The target is Spore-associated protein A: MLTAASLALATPASAAGGIVPYNGACGSGYSVIDYKNISLFGGSDSATVYLTYNGRKNCAVTIQFRTDYKVDMKAAIRVSGGAWDIDSGDYYHYAGPVYTLTNSAGQCVDWYGGFHGIYDGEDNSHCG

The starting antibody Fv, with VH and VL each numbered sequentially, is: VH: EVKLVESGGGLVQPGGSLRLACATSGFEDDGPLISWVRQPPGKALEWLGFIVESDDGVTTEYSASVKGRFTISRDNSQSSLYLQMNTLRAEDSATYYCARYSDGETSDFSYWGQGTLVTVSA VL: DIVMTQSPSSLAVSAGEKVTMNCKSSQSYPAADPLPGVEAWYQQKPGQSPKLLIYWLSKRYSGVPDRFTGSGSGTDFALTISSVQAEDLAVYYCKQNYKQFTFGGGTKLEIK

In silico complex, binder last:
């Protein structure tokens, strides 16, 4: 009998110009369950948006690979159909954390990251 | 007052090279993110790449359509940007613009130069 | 790659008429209101460089008259001009930022 064990997705391995490791910004109790990598033109510069979950709410954070310049970065999340929580600005390191404003257990979430004004994410996801 | 002015366009043969300049002034921040964007006659705009100041100098990136042929650079004063175009083809014929990406509000191209025309013909 | 398809490719209307022009993305965006940088509209008058009209799907850029309205969701986006003026003669381009920058092919607006 498998009793409701959540399978947390392991954080991606660190790589130069690739996927950036999760930095823990969502706080204790949140585990990574998904991510998207935002590459500029397939080059070595990138950002990674992480989707995390703590058993009740989801959280997103977008983390830049490089830390030597500020750039337009965003993190956004909502329960699908609901109100967005958005962090947007020029950051060296990361945008977010942002959280579903209500309990998202068993509900779909819409989530995305932005980097240099280019976005990636998913709507109506993780509905279970 | 923010100002972007392109120059250096002209007629060039296929396989040739051309260097465009973008003179910048009036920006409150040092080293703003500036993009090159082109528009073939009667066709859609195409983002080519960008340059931004970084702690290690500059960071540049290029679209797949021009990567390896075009190089974006900045002079020591950072008042001018350049687009070096090599191995030119007929499909590179366009008006070339420099544009500021993101003005702190929009996350979009809010300042544009007037453009400089490049014609590549045999 | 993502393709942005604008329709109609051109149209002609009388001054004072309402115009809606459309932009369709080959892929669905995450929806938001406002959504930072997902979709924008540019105006290019004859012989001029593009000008930003609408950013973040529906926000008017500084100095843009309130007759210009951006809207949309999913793959379908629209620019509406509520009462067209003579100075609105231009080509209008949509742009999207999902996974890459992509401009549409343009809609040419003429005034009869």
């Amino acid at each position: 009998m498998l009793t409701a064990a959540s399978l947390a997705l392991a954080t991606p391995a660190s790589a130069a110009g690739g996927i950036v490791p999760y930095n823990g910004a969502c706080g204790s109790g949140y585990s990574v369950i998904d991510y998207k990598n935002i590459s500029l033109f397939g080059g070595s510069d990138s950002a990674t948006v992480y989707l995390t979950y703590n058993g009740r709410k989801n959280c997103a954070v977008t983390i830049q690979f490089r830390t030597d310049y500020k750039v337009d970065m965003k993190a956004a999340i909502r329960v699908s159909g609901g109100a967005w929580d958005i962090d947007s600005g020029d950051y060296y390191h990361y945008a977010g954390p942002v959280y579903t404003l209500t309990n998202s257990a068993g509900q779909c979430v819409d989530w995305y990251g932005g980097f240099h004004g280019i976005y990636d994410g998913e709507d109506n996801s993780h509905c279970g | 007052e923010v100002k972007l002015v392109e120059s250096g366009g002209g007629l060039v043969q296929p396989g040739g090279s051309l260097r465009l300049a973008c003179a910048t002034s009036g920006f409150e921040d040092d080293g703003p993110l500036i993009s090159w964007v082109r528009q073939p006659p009667g066709k859609a705009l195409e983002w080519l790449g960008f340059i931004v100041e970084s702690d290690d100098g500059v960071t540049t990136e290029y679209s797949a359509s021009v990567k390896g042929r075009f190089t974006i650079s900045r002079d020591n004063s950072q008042s001018s940007l350049y687009l070096q175009m090599n191995t030119l083809r007929a499909e590179d014929s366009a008006t070339y613009y420099c544009a500021r990406y993101s003005d702190g509000e929009t996350s979009d191209f809010s300042y544009w130069g007037q453009g400089t025309l490049v014609t590549v013909s045999a | 790659d993502i393709v942005m398809t604008q329709s109609p490719s051109s149209l002609a209307v009388s001054a004072g008429e309402k115009v809606t022009m459309n932009c369709k993305s080959s892929q669905s965006y995450p929806a938001a209101d406002p959504l930072p940088g997902v979709e924008a509209w540019y105006q290019q008058k004859p012989g001029q460089s593009p000008k930003l009209l609408i950013y973040w799907l529906s926000k008017r850029y500084s100095g843009v008259p309130d007759r210009f309205t951006g809207s949309g969701s999913g793959t379908d986006f629209a620019l509406t001009i509520s009462s067209v003026q003579a100075e609105d003669l231009a080509v209008y381009y949509c742009k999207q930022n999902y996974k890459q920058f992509t401009f549409g092919g343009g809609t040419k607006l003429e005034i009869k």

All structures and binding effects described here are computed predictions, and none has been measured.

The first design is VH Y101→K + VL P34→S + VL L35→M. Originally VH Y101 rests on target H116 and G117, VL L35 meets target Y112, and VL P34 has no steady partner. The design ranks higher and becomes the parent sequence. VL S34 hydrogen-bonds to target R78 and VL M35 reaches target W84 and I86, while VH K101 makes no lasting contact. The hydroxyl and flexible methionine may fit well enough to offset a lost hydrogen bond between VL N97 and target G117.

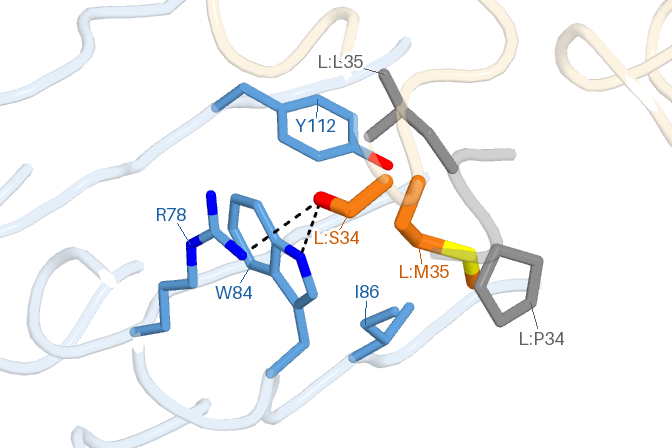
VL L35→M + VL P34→S, with old side chains gray, new ones orange, and target R78, W84, I86 and Y112 blue. Only one of the repeated predictions is pictured each time, with dashes for its possible hydrogen bonds; the text counts only contacts that most of the models share.

In VH D56→N + VL P30→K, the old aspartate lies near the like-charged target D68, and the proline against target Y119, G121 and E122. The design scores about level with the parent sequence, which stays. VH N56 grazes D68, and VL K30 keeps only E122. Lost contacts may cancel any relief of repulsion.

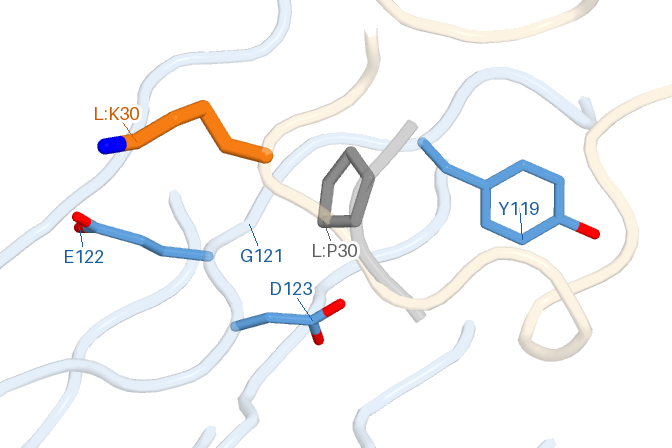
VL P30→K beside target Y119, G121, E122 and D123.

Next comes VL M35→V + VL G37→I + VL Y98→D. M35 contacts target W84 and I86, G37 skims target Y119, and Y98 lies on Y119 and hydrogen-bonds to target D120. This design ranks far lower and cannot be docked with confidence, so its contacts are unknown. Placing an acid beside D120 is one plausible cause.

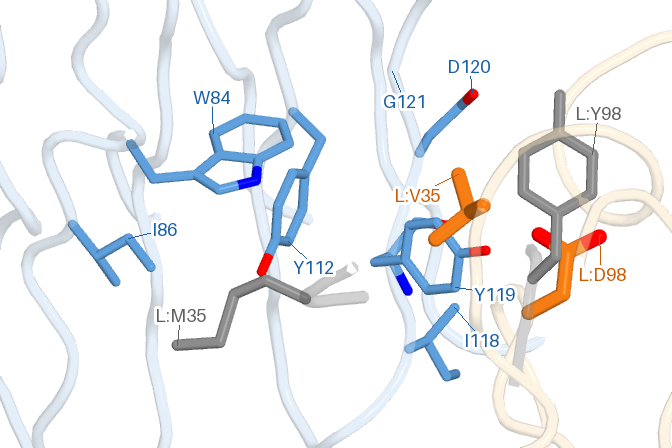
VL M35→V + VL Y98→D, laid onto the earlier pose, near target W84, I86, Y119 and D120.

VH D56→H + VL P30→I + VL P36→G revisits the residues beside target D68 and G121, along with P36, which brushes target Y112 and Y119. It is predicted to weaken binding greatly. VH H56 meets D68, VL I30 meets target G121 and D123, and VL G36 has no stable contact. Removing two prolines may leave CDR-L1 too flexible.

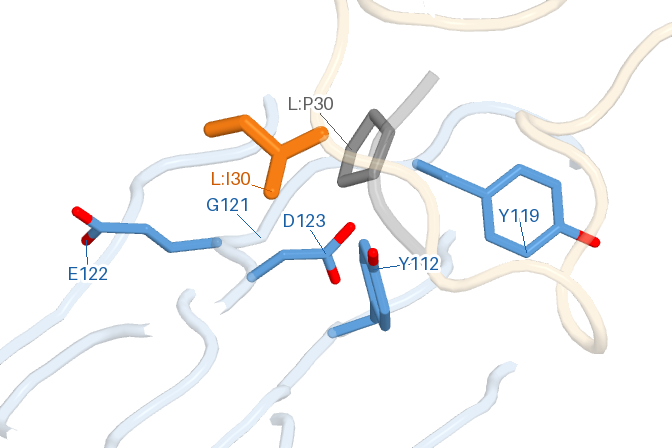
VL P30→I among target Y112, Y119, G121, E122 and D123.

VH G104→S + VL D33→I replaces a CDR-H3 glycine without steady contacts and a CDR-L1 aspartate salt-bridged to target R78. The design scores above the parent sequence and succeeds it. VL I33 settles on target Y112, VL S34 now hydrogen-bonds to target D123, and VL W56 gains target K74; VH S104 has no consistent partner. Nonpolar packing and a rearranged loop may outweigh the salt bridge, though neither replacement is tested alone.

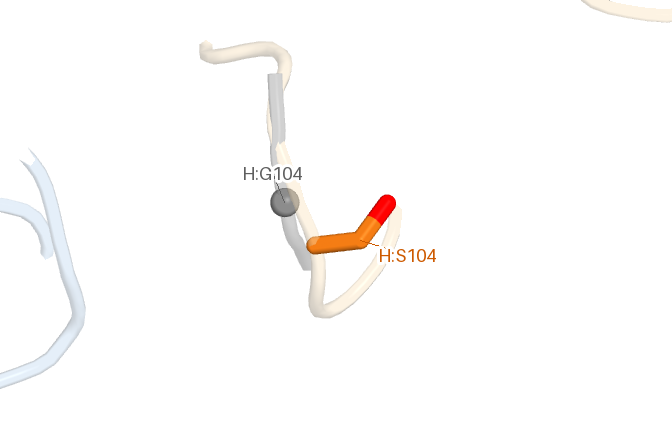
VH G104→S, with no target residue close enough to draw.

In VL A32→L + VL V38→I, the alanine just reaches target D123 and the valine sits against target Y119. The pair ranks lower. VL L32 takes up target Y112 while VL I33 loses it, and VL I38 only skims Y119. The extra bulk seems to displace existing CDR-L1 contacts.

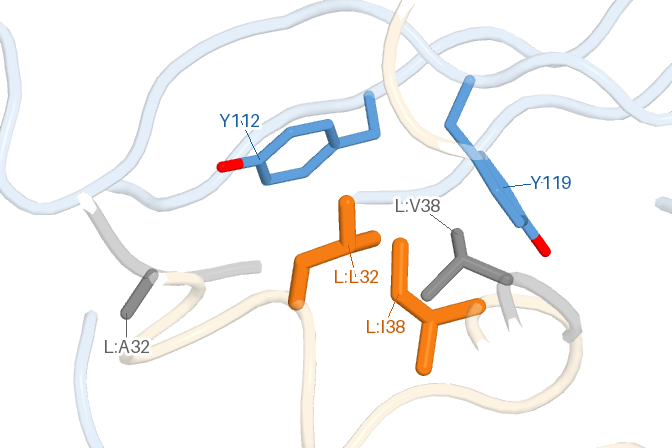
VL A32→L + VL V38→I near target Y112 and Y119, with the old binder laid onto the new pose.

VH G57→Y + VL A32→R + VL Q100→G alters lightly engaged positions: the glycine has no steady contact, the alanine brushes target D123, and the glutamine brushes target I118. The design scores far below the parent sequence. VH Y57 reaches target R66 and VL R32 lies against D123, but VL W56 loses target Y119 and VL F101 loses target F41. Those aromatic losses may matter, although the contacts single out no replacement.

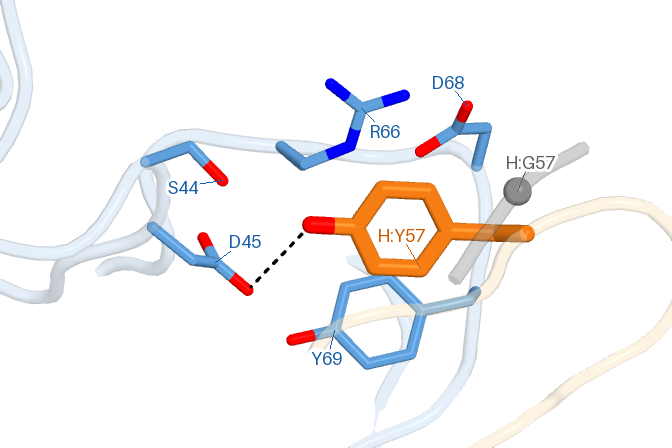
VH G57→Y near target D45, R66, D68 and Y69, with the old binder laid onto the new pose.

VH D56→Y + VH S107→K changes the aspartate near target D68 and a serine that hydrogen-bonds to target D72 and K74. Predicted binding is much weaker, and no reliable binding mode emerges. Lysine may be too long to bridge that pair and could repel K74, but the tyrosine may also contribute.

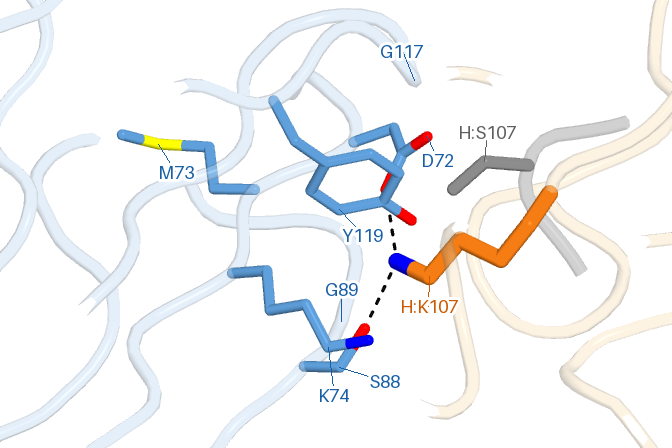
VH S107→K beside target D72, K74, S88 and G89.

In VH L33→S + VH F50→W + VL I33→Y, the old residues contact target H116, L40 and Y112, respectively. This combination ranks far lower. VH S33 retains H116 and VH W50 spreads across target L40, H116 and I118, but VL Y33 finds no steady partner. VL W56 and VL F101 again lose target Y119 and F41, suggesting that the larger rings disturb neighboring packing.

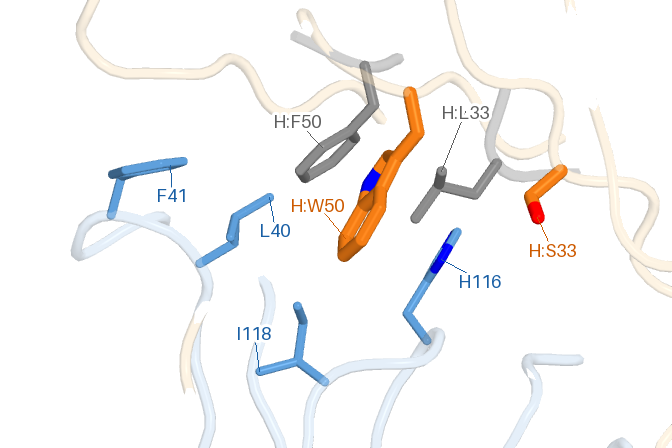
VH F50→W + VH L33→S with target L40, F41, H116 and I118.

VH T59→Q + VH S107→R + VL F101→R replaces a threonine grazing target R66, the serine bridging target D72 and K74, and a phenylalanine on target F41, G117 and I118. The design is predicted to weaken binding sharply. VH Q59 hydrogen-bonds to target D45 and R66, VH R107 forms salt bridges with target D72 and D90, and VL R101 bonds to the target H116 backbone. These polar gains probably fail to repay the cost of putting charge in a nonpolar patch and losing CDR-L1 contacts.

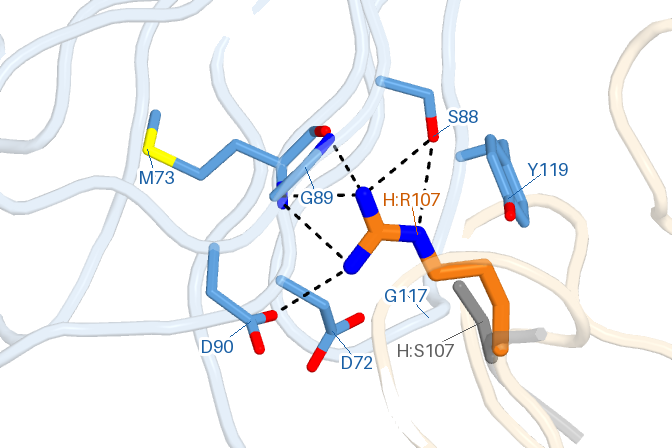
VH S107→R beside target D72, S88, G89 and D90.

In VH G57→Y + VL Y98→F + VL F101→T, the glycine lacks a steady partner, the tyrosine hydrogen-bonds to target D120, and the phenylalanine contacts target F41, G117 and I118. The design ranks higher and is carried forward as the parent sequence. VH Y57 lies on target R66 and D68, and VL F98 on target Y112 and D120. VL T101 only brushes I118, while VH W47 gains target L40 and I118, perhaps because the smaller threonine makes room. VH Y57 also appeared in a much poorer design, so its own contribution is uncertain.

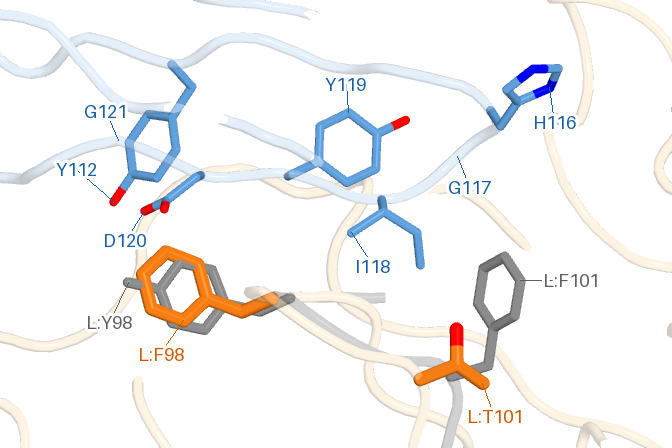
VL Y98→F + VL F101→T with target Y112, G117, I118, Y119 and D120.

The next design is VH L33→Q + VH S104→P + VL S34→G. VH L33 touches target H116, VH S104 now contacts target G89 and bonds through its backbone to target K74, and VL S34 hydrogen-bonds to target D123. It scores far below the parent sequence. VH Q33 hydrogen-bonds to H116 and VH P104 keeps K74 and G89, but VL G34 loses D123. The pose shifts and VH W47 leaves target L40 and I118, losses that may explain the drop.

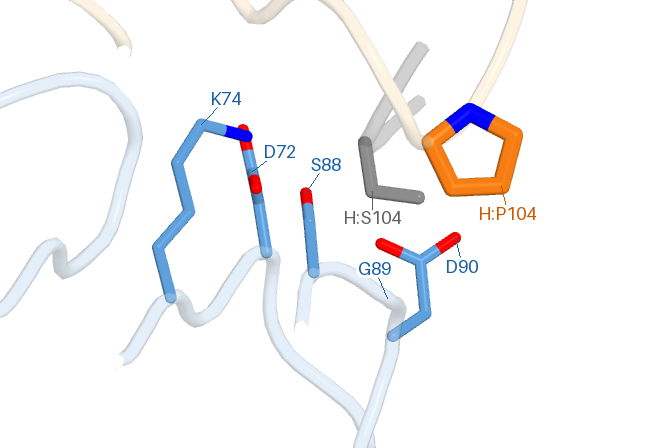
VH S104→P near target D72, K74, S88, G89 and D90.

VH F50→Y + VH S104→T modifies a ring lying on target L40 and F41 and the serine at target K74 and G89. The design ranks lower. VH Y50 keeps its packing and adds a hydrogen bond to target D45, whereas VH T104 disengages. The branched threonine may fit this part of CDR-H3 poorly.

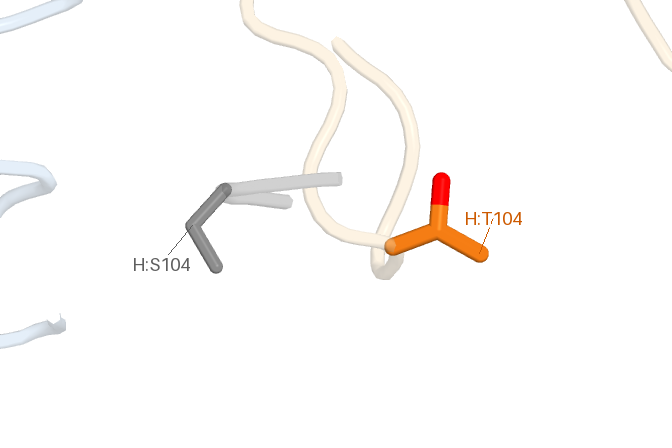
VH S104→T, with the old binder laid onto the new pose and no target residue close enough to draw.

In VH D103→S + VL F98→W + VL T101→V, the aspartate skims target D72 and D90, the phenylalanine rests on target Y112 and D120, and the threonine grazes target I118. Binding is predicted to weaken greatly. VL W98 moves to target Y119, D120 and G121, and VL V101 packs against I118. VH S103 has no steady contact, and VH S104 and VH S107 both lose their bonds to target K74. Loosening of CDR-H3 may outweigh the added packing.

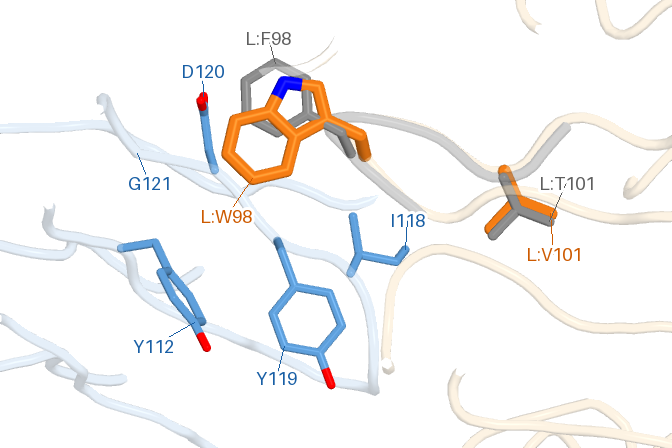
VL F98→W + VL T101→V with target Y112, I118, Y119, D120 and G121.

The best design overall carries VH G57→Y + VH Y101→K + VH G104→S + VL D33→I + VL P34→S + VL L35→M + VL Y98→F + VL F101→T. It ranks far higher than the start and has a confidently predicted interface. Its sequence is: VH: EVKLVESGGGLVQPGGSLRLACATSGFEDDGPLISWVRQPPGKALEWLGFIVESDDYVTTEYSASVKGRFTISRDNSQSSLYLQMNTLRAEDSATYYCARKSDSETSDFSYWGQGTLVTVSA VL: DIVMTQSPSSLAVSAGEKVTMNCKSSQSYPAAISMPGVEAWYQQKPGQSPKLLIYWLSKRYSGVPDRFTGSGSGTDFALTISSVQAEDLAVYYCKQNFKQTTFGGGTKLEIK

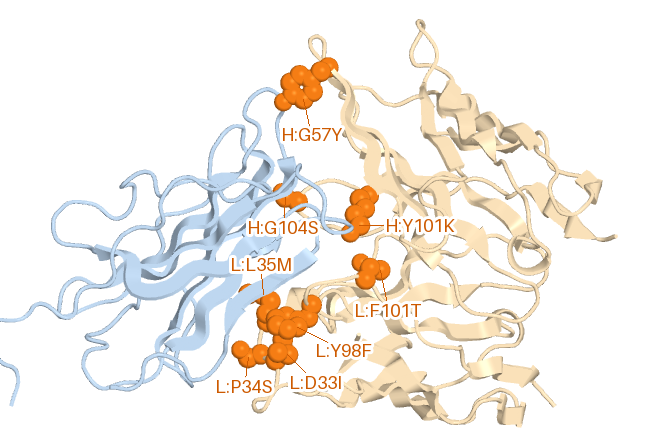
The final complex, with the target pale blue, the binder pale orange and the replaced side chains as orange spheres.

The predictions favor nonpolar cover for two target patches. Target W84, Y112 and Y119 take aliphatic or methionine side chains at VL 33, 35 and 38, with aromatics at VL 56 and 98. Target L40, F41 and I118 take the rings of VH W47 and VH F50, with a small threonine nearby at VL 101. VH L33 covers target H116, and VH Y57 lies along target R66 and D68.

The favored polar contacts come largely from backbone and small side chains. VL N97 and VL K99 pair with the target Y119 backbone, VH S104 and VH S107 hold target K74, the latter also bonds to target D72, and VL S34 holds target D123.

Because replacements always come in groups, the cautions are tentative. The predictions disfavor long basic residues at VH 107, proline or threonine at VH 104, polar residues at VH 33, aspartate or tryptophan at VL 98, added bulk at VL 32 or VH 50, and removing VL P30 and VL P36 together. New hydrogen bonds and salt bridges do not reliably raise a design's rank when established contacts are lost in exchange.